Sequence variants of a minibinder against TsaE

The target was the tRNA threonylcarbamoyladenosine biosynthesis protein TsaE from Gammaproteobacteria.

Target sequence: MNLTINLATEQDTLNLGGNLAAQCKTKKGGLIIFLIGDLGAGKTTLTRGFLTALGYEGIVKSPTYALVESYLLNHDLNVHHFDFYRLSNPGELEFIGIEDYFNQQAICLIEWPEYAYDQIPPPDLQIHLAYTKTEGRSASLQINTIKGSILLDGMVHC

Starting binder sequence: SPKTTESELAEIAAEFGPQAAQLAKAVVAFVNGERFRIDLEDLNWNDYDITISQKYLPSMRRRKKN

Modelled complex:
Amino acid sequence: MNLTINLATEQDTLNLGGNLAAQCKTKKGGLIIFLIGDLGAGKTTLTRGFLTALGYEGIVKSPTYALVESYLLNHDLNVHHFDFYRLSNPGELEFIGIEDYFNQQAICLIEWPEYAYDQIPPPDLQIHLAYTKTEGRSASLQINTIKGSILLDGMVHC
Amino acid sequence: SPKTTESELAEIAAEFGPQAAQLAKAVVAFVNGERFRIDLEDLNWNDYDITISQKYLPSMRRRKKN
């Protein structure tokens, strides 16, 4: 399924992130989400909305040079925010122990996954963020696995 | 007549069936941060593309295959 959501404002992008977080909040077992789109399309804004909805109160920046920033948001939730925009050497991912991040049953939000496709697992959910002709953004959500369908099922648990 | 979420869901049900309208309703609820429940056992959700407008109105089309 492709779900396309028009995002008229930055707040709509933040809200999308928060609504995704609400779907993930009670799940354990990890989730891999690819965030795809050009610079300024809203990937980090969506991530900020996601983390804010889980109680994070600090500054959220994309870890473009560090490759990953990790958030321990309560006893049950570990979130890893990746950015592979500057990835130039396969050894960089090996140096940070990339496989250990995916073995932790954490939620992984991955910006610029196309630079690391051969070194990271396939996604459960892909979110394509794009500019629209009307100054807004659009989000196209593609569910890739049964775990990724949490988008549609997880809200029942509240 | 102005378009509403209810009228758009009714059009989706008429064209694609009641389970497709349930899927679209669940997506609207998700976009609004609301609770919902769906059963997709009889629906191949991969057959459909759903668009939520800036006015939160759902539309559906059958997904193209290669």

All structures and effects on binding were computed predictions rather than measurements.

The binder with proline in place of Ile38 was predicted to bind more avidly than the starting design. In this loop, isoleucine had grazed target Leu152 and Val156, and proline grazed Leu152 and Met155. Elsewhere, binder Arg35 gained a salt bridge to target Asp153 and binder Trp45 reached target Val156, although the backbone of binder Ile52 lost a hydrogen bond to target Asn6. Proline may have helped by restricting the loop's shape. The edit was kept.

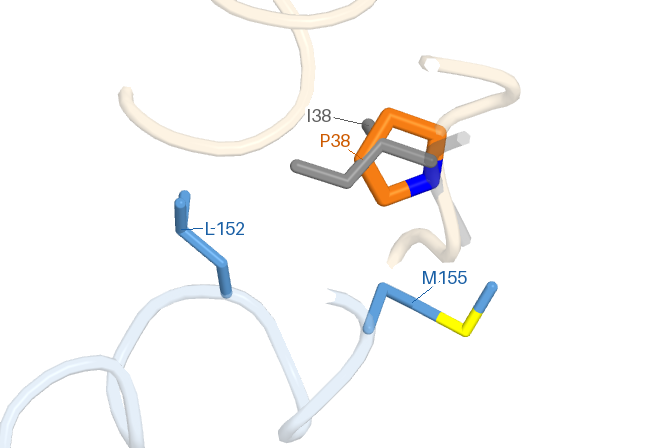
Proline (orange) in place of Ile38 (gray), with target Leu152 and Met155 (blue). Here and below, any dashes link polar atoms that lie close in one sampled model; a bond that most other predictions lack is treated as absent in the text.

With isoleucine in place of Trp45 and threonine in place of Ile52, predicted binding was greatly reduced relative to the best design so far. The binder could no longer be placed reliably. Its loop residue Trp45 had rested against target Met1, Ile143 and Val156, and its strand residue Ile52 had paired with the backbone of target Thr4 and Asn6. Both edits removed nonpolar surface, but their effects could not be separated, and neither was kept.

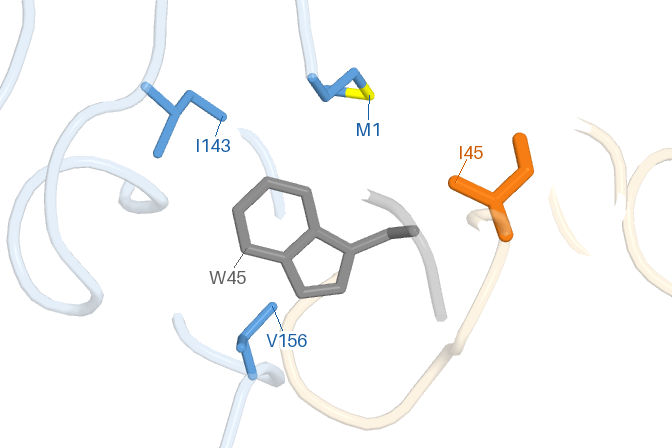
Isoleucine in place of Trp45, overlaid on the earlier pose, with target Met1, Ile143 and Val156.

For asparagine in place of Asp49, computed binding was sharply down, and the edit was dropped. Asp49, in the binder's first strand, had lain against target Asn2 and hydrogen-bonded to its backbone, whereas the variant had no dependable pose. Since asparagine has nearly the same shape, the negative charge or the stronger hydrogen-bond acceptor may have mattered.

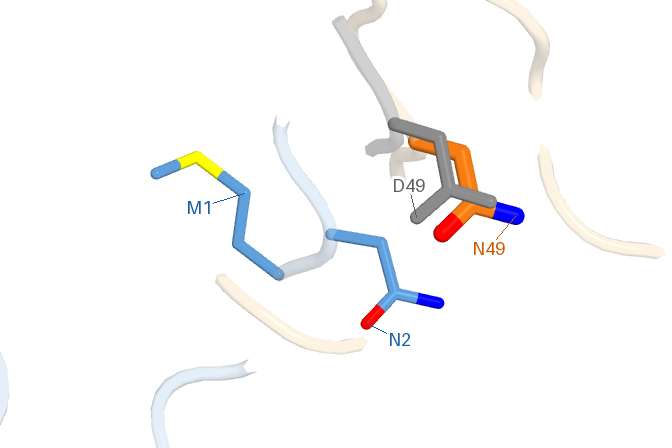
Asparagine in place of Asp49, overlaid on the earlier pose, with target Met1 and Asn2.

With glutamate in place of Ser53, the modelled grip on the target loosened. This serine in the binder's first strand had only brushed target Asn6, and the variant's position on the target was uncertain. So slight a contact did not explain the loss. Serine was retained.

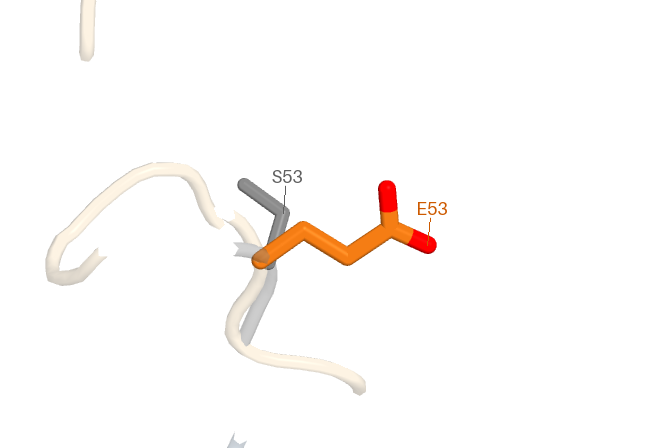
Glutamate in place of Ser53, with no target residue near enough to be drawn.

Against the best design so far, aspartate in place of Phe30 and valine in place of Ile50 were predicted to make a far poorer binder. No reliable complex emerged. Phe30, on the binder's second helix, had nestled among target Leu3, Leu16, Asn19, Leu20, Gln23 and Leu151. Binder Ile50 had paired with the backbone of target Asn2 and Thr4 and covered Leu3. Placing a charge among leucines was probably costly, although the smaller valine could have contributed. Both edits were discarded.

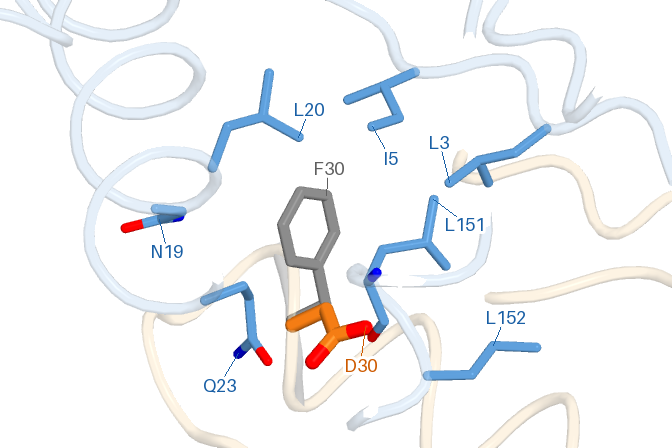
Aspartate in place of Phe30, overlaid on the earlier pose, with target Leu3, Ile5, Asn19, Leu20, Gln23, Leu151 and Leu152.

The next design carried phenylalanine in place of Asn46 and leucine in place of Asp49, and predicted binding worsened greatly. Binder Asn46, in a loop, had hydrogen-bonded to the backbone of target Met1, as binder Asp49 had to that of target Asn2. Neither new side chain could form such bonds, which may explain the lack of a well-defined pose. The edits shared the result, and neither was kept.

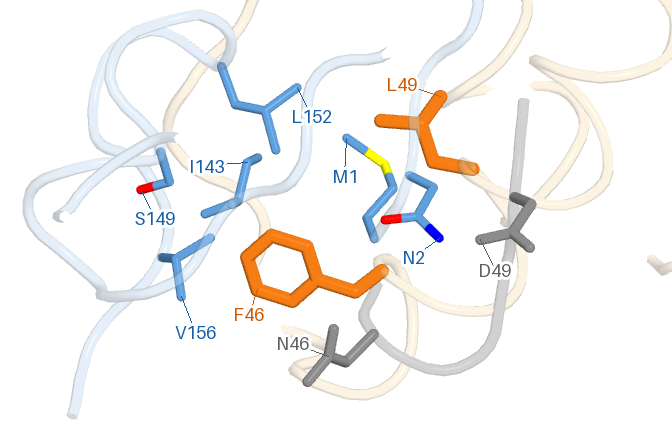
Phenylalanine and leucine in place of Asn46 and Asp49, overlaid on the earlier pose, with target Met1, Asn2, Ile143, Ser149, Leu152 and Val156.

The binder with lysine in place of Asn32 and threonine in place of Gln54 was expected to bind more avidly than the best design so far. Position 32, on the second helix, skimmed target Asn19 both before and after. At loop position 54, glutamine had contacted target Asn6, while threonine contacted both Asn6 and Ala8. Binder Thr51 also settled against target Thr4. The compact threonine may have suited the end of the paired strands, but its effect was not isolated. Both edits were carried forward.

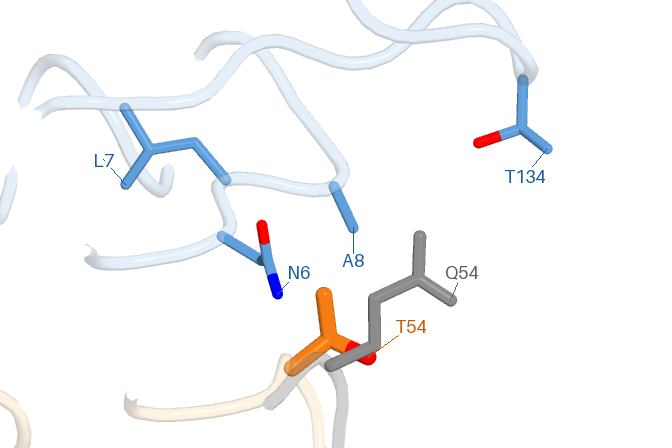
Threonine in place of Gln54, with target Asn6, Leu7, Ala8 and Thr134.

With leucine in place of Phe36 and serine in place of Trp45, predicted binding was much reduced. Of these binder loop residues, Phe36 had made no consistent target contact in the best design so far, while Trp45 had covered target Met1 and Ile143. The variant could not be positioned with confidence. A small polar serine may have served that nonpolar patch poorly, or the leucine may have disturbed the binder's fold. Neither edit was retained.

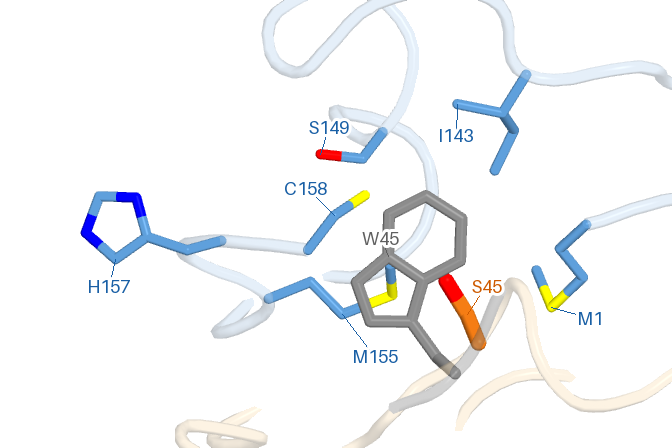
Serine in place of Trp45, overlaid on the earlier pose, with target Met1, Ile143, Ser149, Met155, His157 and Cys158.

For alanine in place of Val27, computed binding was up. On the binder's second helix, valine had contacted target Leu3, whereas alanine met both Leu3 and Leu151. One turn along, binder Phe30 added contacts with target Ile5, Leu141 and Ile150. The smaller side chain, which also favors helices, plausibly let the ring seat more fully. This became the best design so far.

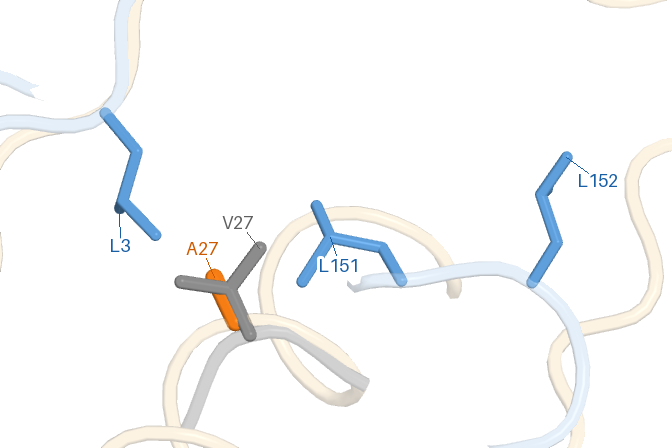
Alanine in place of Val27, with target Leu3, Leu151 and Leu152.

With serine in place of Gly33 and asparagine in place of Ile52, the modelled grip loosened greatly. No trustworthy pose remained. Binder Gly33, in a loop, had lightly touched target Asn19, and binder Ile52 had paired with the backbone of target Thr4 and Asn6. Asparagine favors strands less than isoleucine and may have undermined that pairing, though the loss of a flexible glycine could also have mattered. Both edits were dropped.

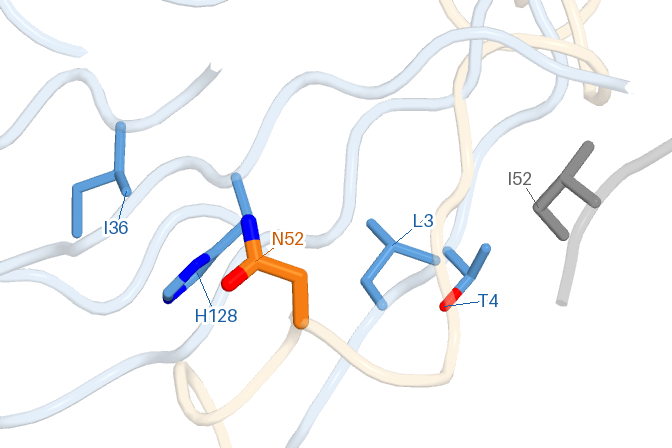
Asparagine in place of Ile52, overlaid on the earlier pose, with target Leu3, Thr4, Ile36 and His128.

Against the best design so far, glycine in place of Ala27 was predicted to give a far poorer binder. The position lost its contacts with target Leu3 and Leu151, and the binder shifted. Binder Phe30 parted from target Ile150 and binder Thr51 from target Thr4, and binder Asp49 lost its hydrogen bond to target Asn2. The methyl group probably both filled space and steadied the helix. Alanine stayed.

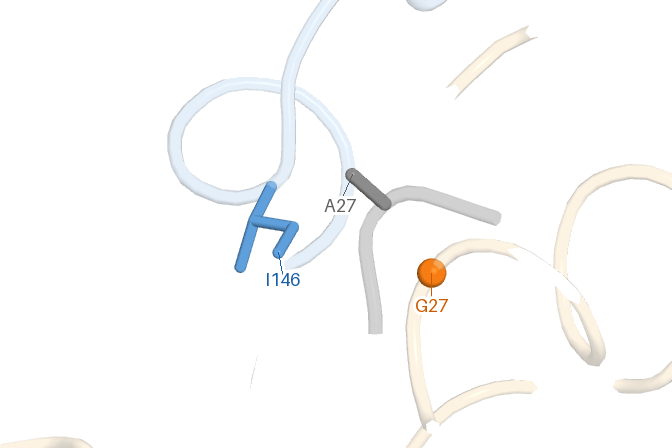
Glycine in place of Ala27, with the earlier binder overlaid on the new pose and target Ile146 drawn.

The following design had tryptophan in place of Asn46, and predicted binding worsened. The new ring leaned on target Met1, but the hydrogen bond from this loop position to the Met1 backbone disappeared. Added bulk apparently did not make up for the polar contact, and the edit was not kept.

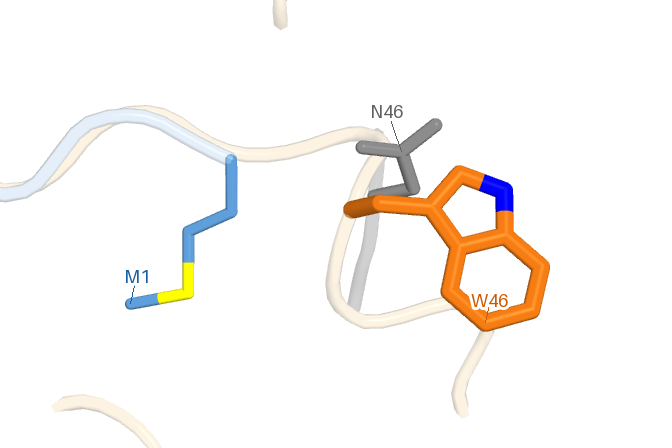
Tryptophan in place of Asn46, with target Met1.

The binder with arginine in place of Ala14 and leucine in place of Val31 was expected to bind less avidly than the best design so far. Position 14, on the first helix, made no lasting target contact in either form. On the second helix, leucine preserved valine's contact with target Ile5 and its backbone hydrogen bond to target Asn19. Binder Ile52 gained contact with target Leu3, but binder Phe30 lost target Ile5 and Ile150. Leucine may have crowded the ring, although an effect of arginine was not excluded. Neither edit was kept.

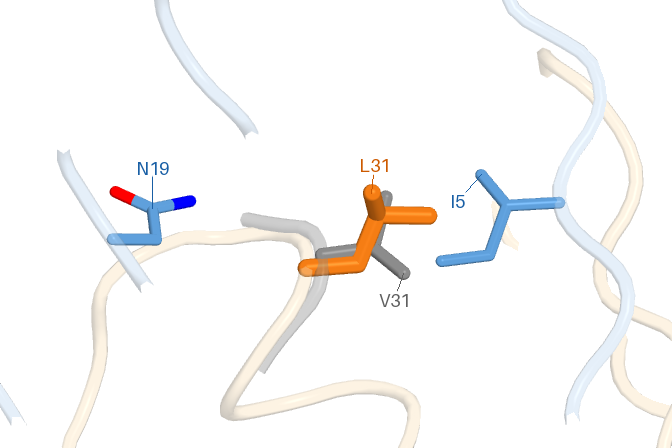
Leucine in place of Val31, with target Ile5 and Asn19.

With tyrosine in place of Ile52, predicted binding was severely reduced, and the edit was discarded. Isoleucine had made backbone hydrogen bonds with target Thr4 and Asn6, while the variant had no reliable placement. Tyrosine could in principle make the same bonds, so they alone did not explain the loss. Together with the threonine and asparagine designs, this suggested that the strand needed a branched, nonpolar side chain here.

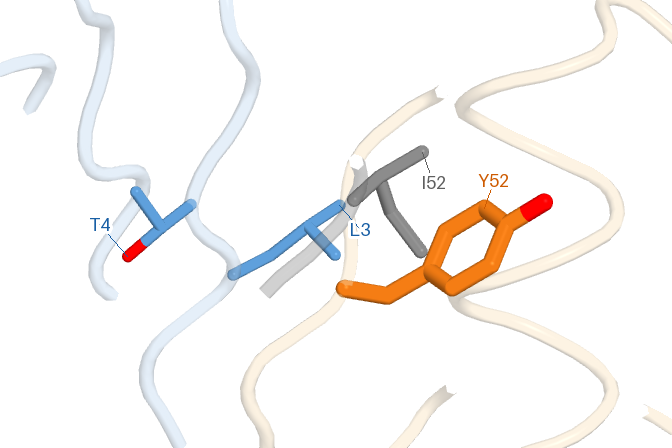
Tyrosine in place of Ile52, with target Leu3 and Thr4.

For proline in place of Trp45, computed binding was about flat. Proline kept the loop's contact with target Met1 and exchanged target Ile143 for Leu152. A large aromatic ring therefore seemed dispensable. The earlier losses with isoleucine and serine may have come from their accompanying edits, or proline may have compensated by shaping the loop. Tryptophan was retained.

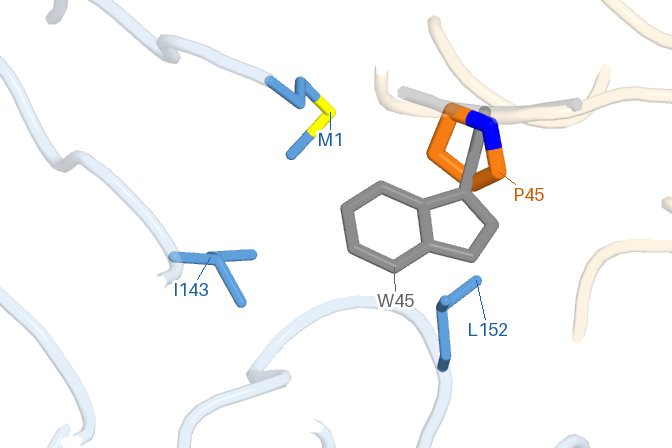
Proline in place of Trp45, with target Met1, Ile143 and Leu152.

With aspartate in place of Ser53, the modelled grip neither tightened nor loosened appreciably. Like serine, aspartate only grazed target Asn6. Binder Arg37 gained contact with target Met155, while binder Phe30 lost target Ile5 and Ile150. Negative charge alone was thus unlikely to explain the result with the longer glutamate. The edit was not carried forward.

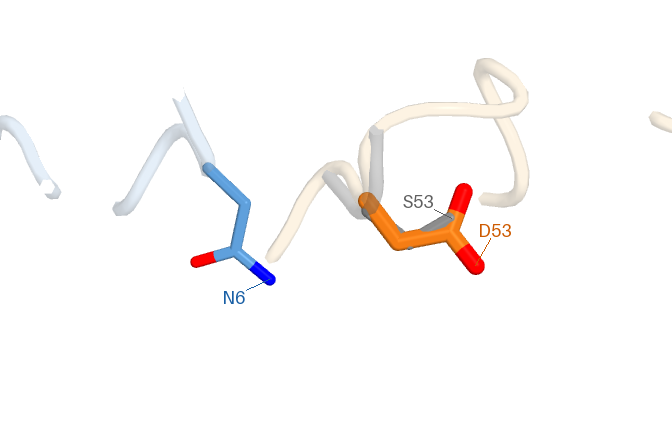
Aspartate in place of Ser53, with target Asn6.

Against the best design so far, phenylalanine in place of Thr54 was predicted to yield a much poorer binder. Threonine had sat against target Asn6 and Ala8, whereas phenylalanine met target Ile5 and Leu141 in a shifted pose. Those residues had been partners of binder Phe30, so the new ring may have competed for the same nonpolar surface. Threonine stayed.

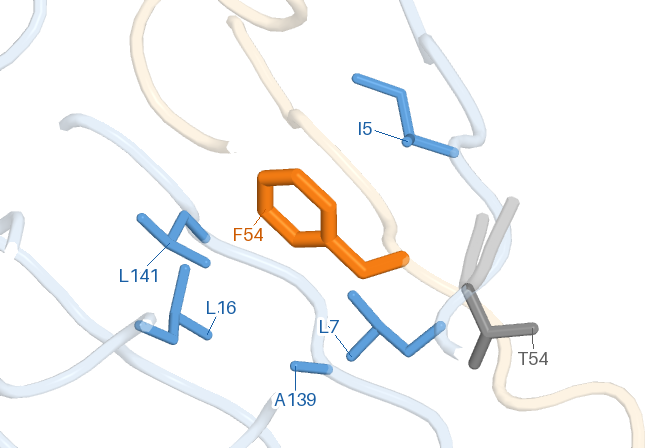
Phenylalanine in place of Thr54, with the earlier binder overlaid on the new pose and target Ile5, Leu7, Leu16, Ala139 and Leu141 drawn.

Another design carried phenylalanine in place of Ala27, and predicted binding worsened. The ring kept target Leu3 and Leu151 and added Leu152, and binder Trp45 reached target Met155. However, binder Leu23 lost target Met1, and binder Phe30 lost target Ile5 and Leu141. As with valine, extra bulk seemed to hinder the seating of the helix. The edit was dropped.

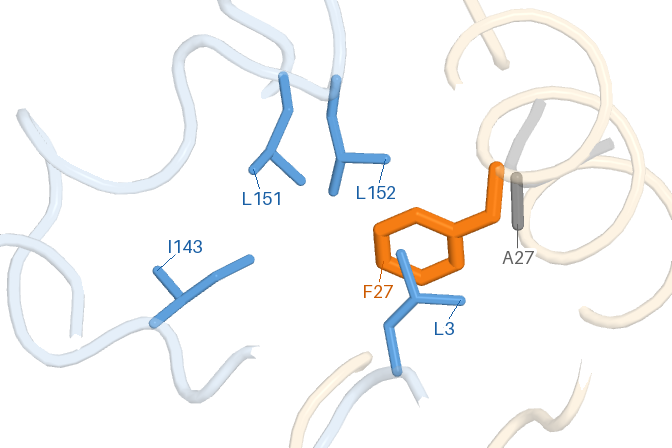
Phenylalanine in place of Ala27, with target Leu3, Ile143, Leu151 and Leu152.

The binder with glutamate in place of Tyr48 was expected to bind far less avidly than the best design so far. This tyrosine in the first strand had made only glancing contact with target Met1 and Asn2, yet the variant lacked a dependable pose. The contacts did not account for the loss, though the ring may have supported the binder's own fold. Tyrosine was retained.

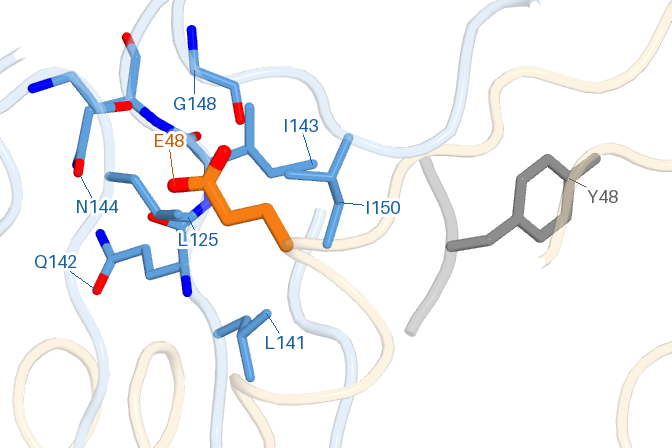
Glutamate in place of Tyr48, overlaid on the earlier pose, with target residues including Leu125, Leu141, Ile143 and Ile150.

The best design overall carried proline in place of Ile38, lysine in place of Asn32, threonine in place of Gln54 and alanine in place of Val27. It was predicted to bind far better than the starting design, and its interface was modelled with confidence.

Final binder sequence: SPKTTESELAEIAAEFGPQAAQLAKAAVAFVKGERFRPDLEDLNWNDYDITISTKYLPSMRRRKKN

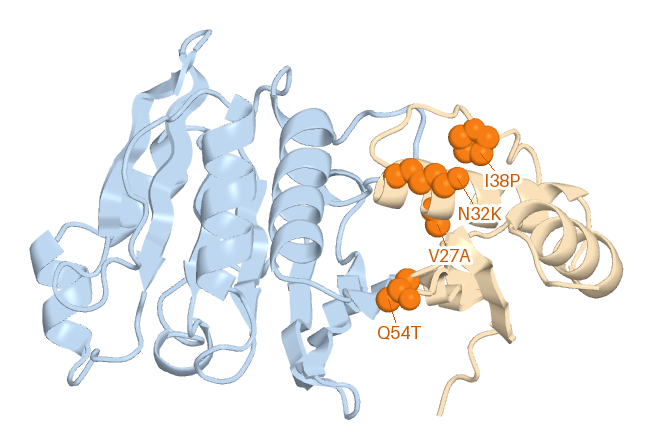
The whole final complex, with the target pale blue, the binder pale orange and side chains that differ from the start as orange spheres.

The predictions favored a binder that paired a strand with the target's N-terminal strand and laid a helix over the adjoining nonpolar surface. On that helix, the aromatic Phe30 was central, reaching target Leu3, Ile5, Leu16, Asn19, Leu20, Gln23, Leu141, Ile150 and Leu151. It was best accompanied by alanine at position 27, with glycine apparently too small and valine and phenylalanine too large. Binder Leu23 and Val31 covered target Met1 and Ile5, respectively. In the binder's strand, the branched, nonpolar Ile50 and Ile52 paired with the backbone of target Asn2, Thr4 and Asn6, supported by the compact binder residues Thr51 and Thr54.

At the target's N-terminus, the predictions favored short polar side chains, binder Asn46 and Asp49, that hydrogen-bonded to the backbone. Binder position 45 accepted tryptophan or proline against target Met1, position 53 accepted serine or aspartate but fared worse with glutamate, and loop position 38 did better with proline. The predictions argued against large rings at binder positions 27, 46, 52 and 54, against neutralizing Asp49 and against exchanging Tyr48 for glutamate. Less certainly, because those edits came in pairs, they also disfavored a charge at position 30 and polar side chains at position 52.